Reading a nanobody interface on a dehydratase

The surface this nanobody covers combines strands near the target's N-terminus, parts of two helices and the loops beside them, with hydrophobic patches lying among arginines. The target is a 3-hydroxyacyl-[acyl-carrier-protein] dehydratase from Micromonosporaceae.

Target sequence: MVGVRLDFPQLRRTLPHGPGMLLLDRVEELRPGVGLTAVKTVSGIEPCYAGLDPADGVEAYAYPSCLLLESFGQAAAVLWLHSAGATRPDEVLMLAAARDCEFVGRAYPGDVVRHVVELEHRSDGAAFVTGRSSVGSRPIATYGSLTAVVRPRTALPARPDGT

Starting nanobody: QVQLVESGGGLVQAGGSLRLSCVVSGSYKNPLNQGWYRQAPGKQRELVAAIYDLDDTYYVDSVKGRFTISKDNAKKTVYLQMNSLKPEDTADYFCNLFYSSGNLKRVWGQGTQVTVSS

Every structure and binding change here is a computational prediction, not an observation. Residues are numbered sequentially along each chain, without an antibody numbering scheme. Each round mutates the nanobody and is judged against the working design, the best one so far.

1. Binder R106, in CDR3, hydrogen-bonds to the backbone of target L81. Is the R106P variant worth synthesizing if our goal is tighter binding? No, it is predicted to bind far worse, and we keep the starting design. No reliable pose emerges, so we can only infer why: proline cannot donate that hydrogen bond, and its ring may distort the loop.

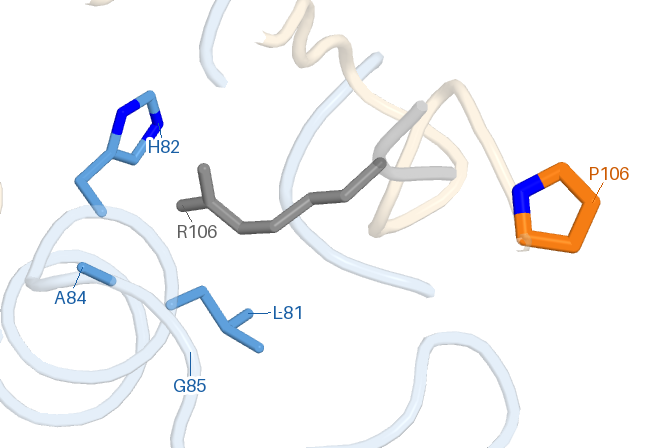
R106P laid onto the earlier design's pose near target L81, H82, A84 and G85, with the old side chain gray, the new one orange and target residues blue. The close-ups each come from a single predicted structure, whose polar contacts are dashed; a bond that most other predictions lack is treated as absent in the text.

2. In CDR2, binder Y52 rests on target V4, L6 and L30, while binder L54 grazes target R5. With Y52F and L54G, is binding tightened or loosened? Tightened, by the look of the prediction, and both mutations enter the working design. F52 keeps the hydrophobic contacts and adds target H82, while G54 makes no lasting contact. Binder N33 gains a hydrogen bond to H82, and target Q10 trades packing with binder L32 for a backbone hydrogen bond involving binder D53. The greasy patch may prefer a ring without a hydroxyl, but either mutation could be responsible.

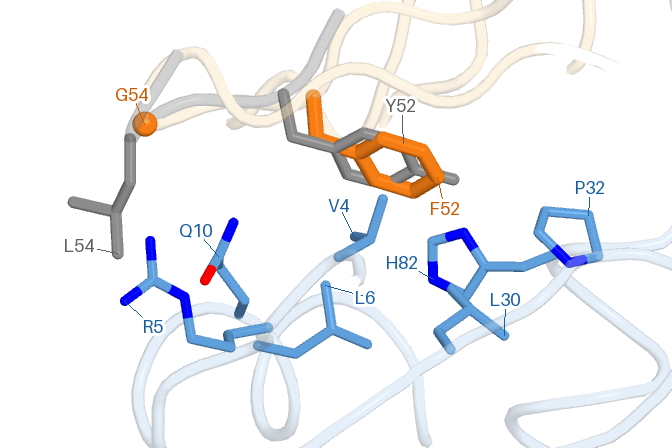
Y52F and L54G with target V4, R5, L6, Q10, L30, P32 and H82.

3. Binder D56 touches target V4 and holds target R5 by a salt bridge and a hydrogen bond to its backbone; binder K105 has no stable contact. Do D56Q and K105R give the target a stronger partner? Yes, a stronger one in the model, and both are carried forward. Q56 keeps V4 and the backbone bond but gives up the salt bridge, R105 brushes target P89, and binder N103 loses a hydrogen bond to target R153. These contacts do not explain the gain, though the salt bridge seems dispensable.

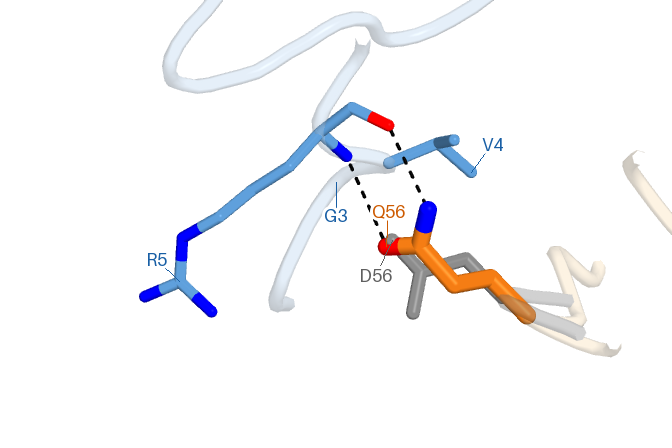
D56Q beside target G3, V4 and R5.

4. Binder D53 forms a salt bridge with target R13 and a backbone hydrogen bond with target Q10. Is D53E worth making? Probably not; predicted binding looks unchanged, so D53 stays. Glutamate keeps the salt bridge and both packs against and hydrogen-bonds to Q10. The charge probably matters more than the length of the side chain.

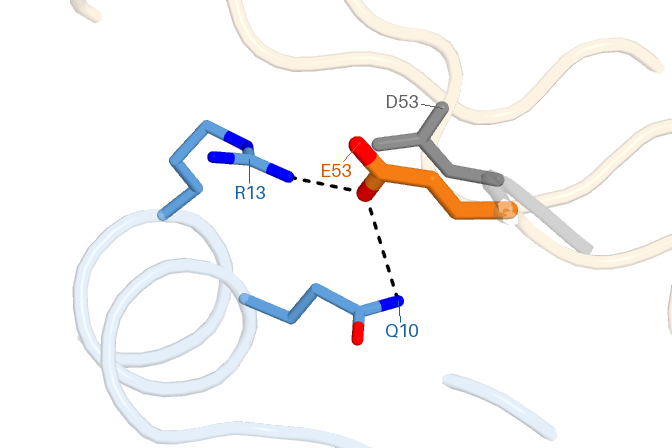
D53E beside target Q10 and R13.

5. Binder Q56 contacts target V4 and the R5 backbone, and binder L104 lies against target T14 and L81. Do Q56L and L104T tighten binding or loosen it? They loosen it greatly, by the model's account, and both are dropped. L56 still touches V4 but cannot make the side-chain hydrogen bond, and the shorter T104 keeps only T14. Either loss could be costly, and this round cannot separate them.

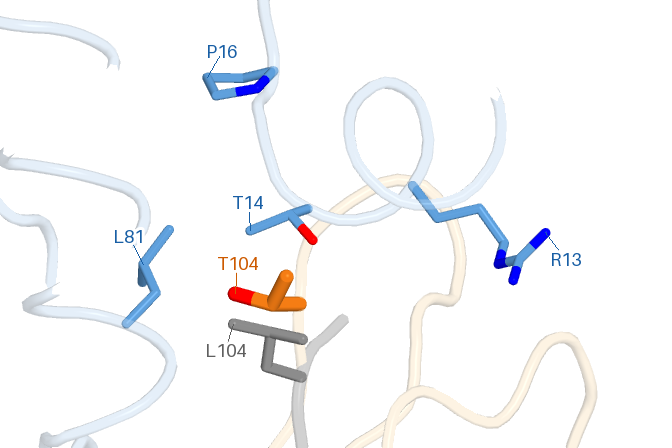
L104T among target R13, T14, P16 and L81.

6. Binder F52 covers target V4, L6, L30 and H82, and binder N103 leans on target P89. Would F52L with N103R make a stronger partner? No, a far weaker one is predicted, and neither is kept. L52 loses L6, while R103 bonds to the P89 backbone but sits near target R153. New packing of binder D53 on target Q10 and binder R105 on P89 does not compensate. Poorer coverage of the patch, repulsion between arginines, or both may be to blame.

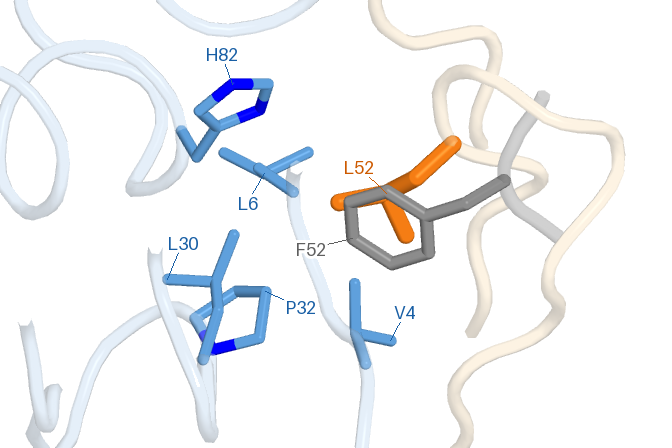
F52L with target V4, L6, L30, P32 and H82.

7. In the working design, binder R106 hydrogen-bonds to the backbone of target L81 and G85 and lies against A84. Does R106L merit synthesis? No, it is expected to bind far worse, so arginine stays. Leucine keeps only A84, although binder N103 and L104 pick up contacts with target D90. A target helix ends here, and its exposed carbonyls probably want donors that a hydrocarbon side chain cannot supply.

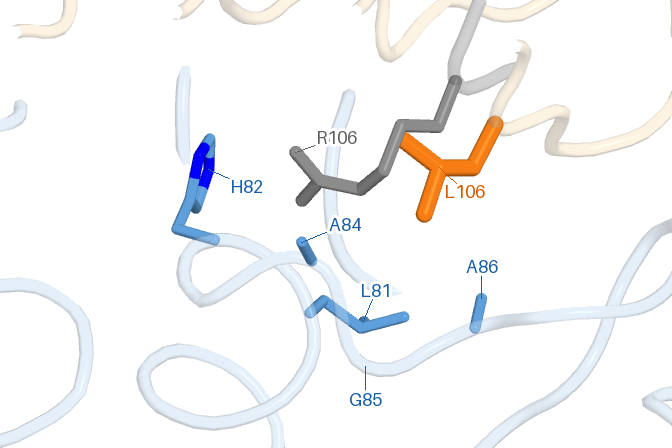
R106L beside target L81, H82, A84, G85 and A86.

8. Binder G102 has no lasting hold on the target, and binder N103 touches target P89. With G102F and N103Q, is binding tighter or looser? Seemingly neither, in the prediction, and the working design stands. F102 finds no steady partner, and Q103 only skims target P89 and D90. A large hydrophobic group presumably earns little unless it has a surface to bury.

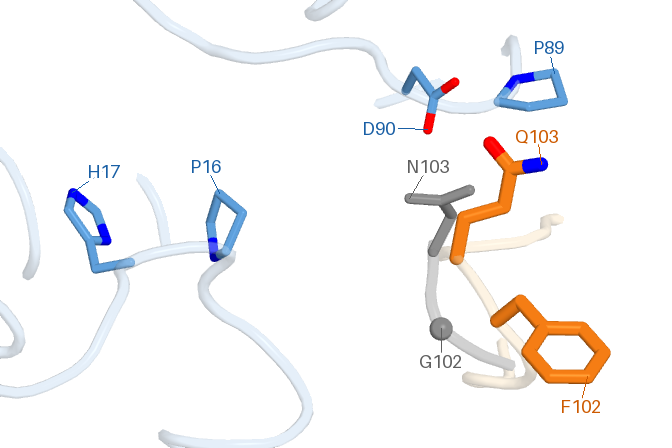
G102F and N103Q near target P16, H17, P89 and D90.

9. Return to binder R106, with its bonds to the target L81 and G85 backbone and its packing on A84. Does R106K give a stronger partner? No, the computed partner is far weaker and is set aside. Lysine bonds to the backbone of target L81, S83 and G85, but the A84 packing goes, as does binder L104's contact with target T14. Charge and hydrogen bonds alone seem insufficient; arginine's reach and flat guanidinium group may be what fits.

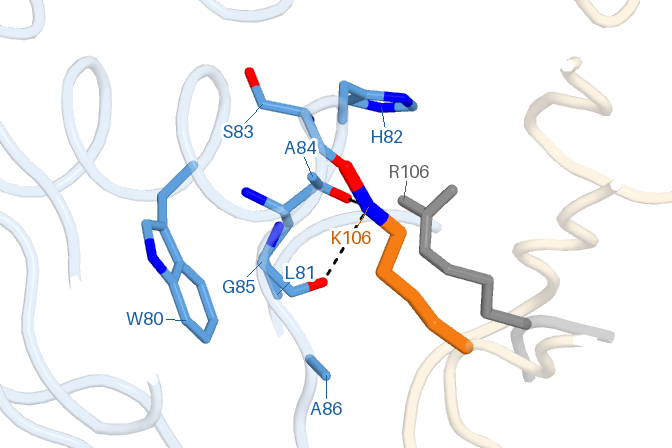
R106K beside target residues W80 through A86.

10. Is R106G, which removes the side chain touching target L81, A84 and G85, worth synthesizing? No, predicted binding is far worse, and the mutation is discarded. Glycine makes no stable contact, and binder L104 again leaves target T14. This suggests that the arginine also helps hold CDR3 in place.

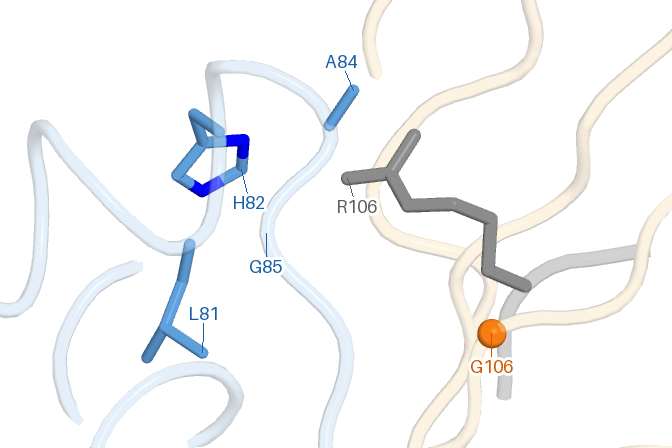
R106G near target L81, H82, A84 and G85.

11. Binder N33, in CDR1, hydrogen-bonds to target H82. Does N33Q tighten or loosen binding? It tightens it, as modelled, and Q33 joins the working design. Glutamine keeps that bond and also reaches the H82 backbone, while binder F52 gains target P32. The extra methylene likely lets the same amide engage the histidine more fully.

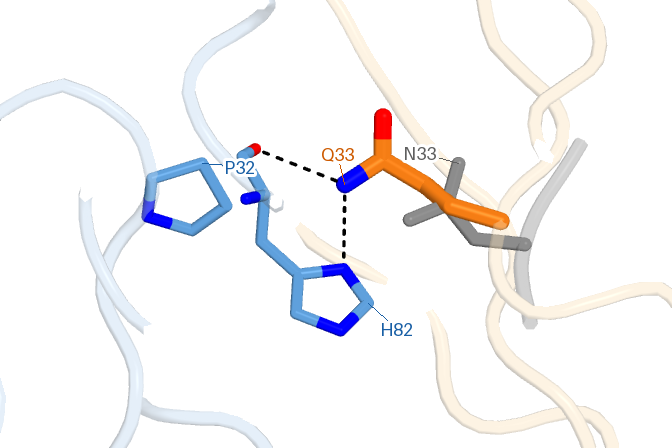
N33Q beside target P32 and H82.

12. Binder K29 has no steady target contact, while binder Q33 holds both the side chain and backbone of target H82. Do K29R and Q33N offer a stronger partner? No, a weaker one by prediction, so neither is adopted. R29 also finds no partner, and N33 loses the backbone bond, though binder N103 gains packing on target P89. Since round 11 tests the reverse change alone, the shorter amide is the likelier cause.

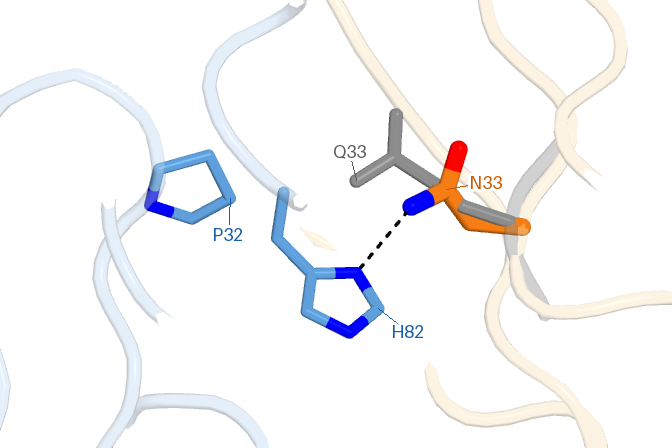
Q33N beside target P32 and H82.

13. Binder R106 still contacts target L81, A84 and G85. Is R106P worth making now that the design around it has changed? No, it is modelled to bind worse, and R106 remains. This time a pose emerges, with proline against target A86, R88 and P89. Binder Y37 bonds to the H82 backbone in place of Q33, and binder F52 loses target P32. The new packing apparently cannot replace the arginine's grip on the helix end.

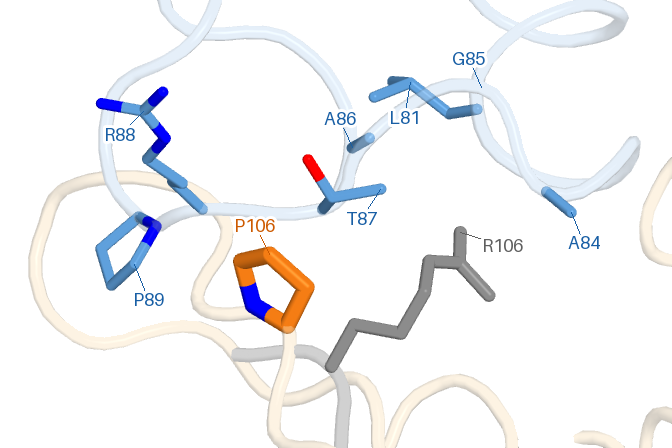
R106P with target L81 and residues A84 through P89.

14. Binder D53 pairs with target R13 and Q10, and binder R106 with target L81, A84 and G85. What do D53K and R106K do to binding? They loosen it sharply, going by the prediction, and both are rejected. There is no trustworthy pose to inspect. K53 would plausibly repel R13, but R106K is already very damaging alone, so the cost of reversing the charge is unknown.

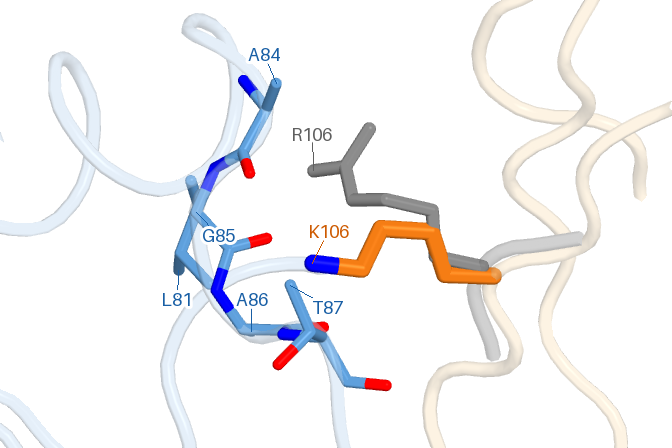
R106K laid onto the earlier design's pose near target L81, A84, G85, A86 and T87.

15. Binder L32, in CDR1, presses against target R13. Does L32G give the target a stronger partner? No, a much weaker one is expected, and leucine stays. G32 merely grazes target H82. Binder S100 now touches R13 and binder D53 packs on Q10, but binder F52 loses target P32 and binder W108 loses target A84. Leucine probably covers the arginine's hydrocarbon stem and steadies the loop, which glycine cannot do.

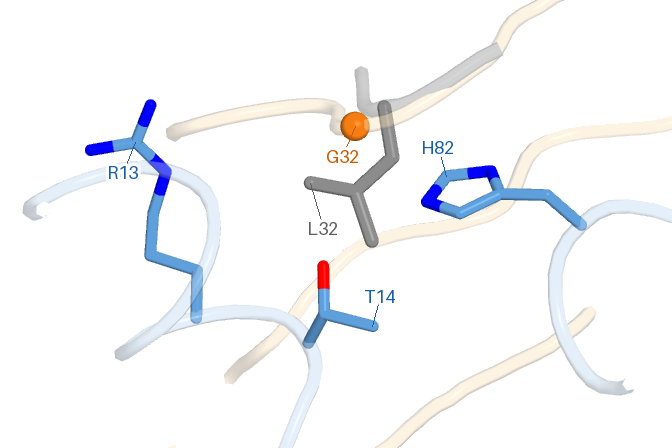
L32G near target R13, T14 and H82.

16. Binder D53 retains its salt bridge to target R13 and its backbone bond with Q10. With Q33 now present, is D53E worth synthesizing? Probably not; computed binding is about the same, and D53 is retained. E53 keeps the salt bridge and packs on Q10 without the hydrogen bond. Either acid appears to satisfy R13.

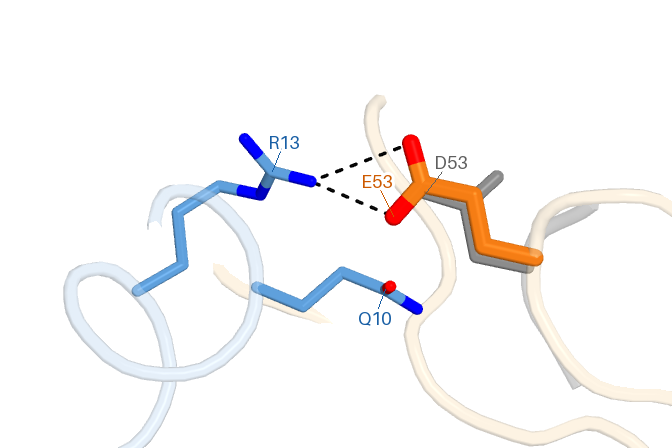
D53E with target Q10 and R13.

The best design overall is the one from round 11, carrying N33Q, Y52F, L54G, D56Q and K105R. It is predicted to bind far better than the start, with moderate confidence in the modelled interface.

Final nanobody: QVQLVESGGGLVQAGGSLRLSCVVSGSYKNPLQQGWYRQAPGKQRELVAAIFDGDQTYYVDSVKGRFTISKDNAKKTVYLQMNSLKPEDTADYFCNLFYSSGNLRRVWGQGTQVTVSS

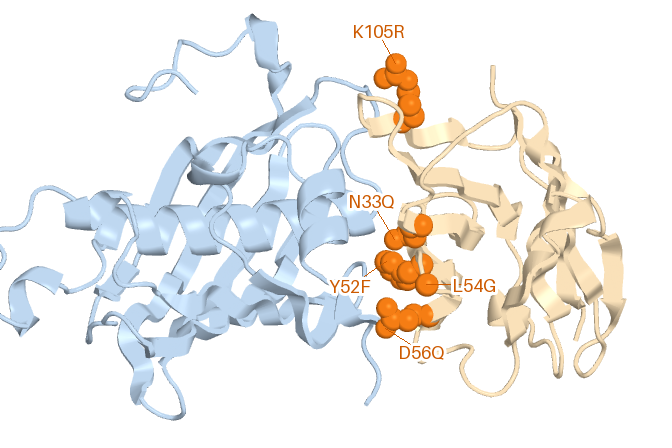
The final complex, with the target pale blue, the binder pale orange and the side chains that differ from the start as orange spheres.

So what does this target want? The predictions favor arginine at binder position 106, bonding to the target L81 and G85 backbone while lying on A84. They favor glutamine at 33 for target H82, leucine at 32 against target R13, and either acid at 53 to pair with that arginine. Less certainly, because these positions are only tested in pairs, they favor phenylalanine at 52 over target V4, L30, P32 and H82, a hydrogen-bonding side chain at 56 for the R5 backbone, and leucine at 104 on T14 and L81. Binder Y37, L47, Y58, F98 and W108 add packing but go untested.

The predictions argue against replacing R106, even with lysine, against stripping L32 to glycine and against shortening Q33. Positive charge near target R13 or R153 is suspect, though never tested alone, and bulk at binder position 102 shows no predicted benefit.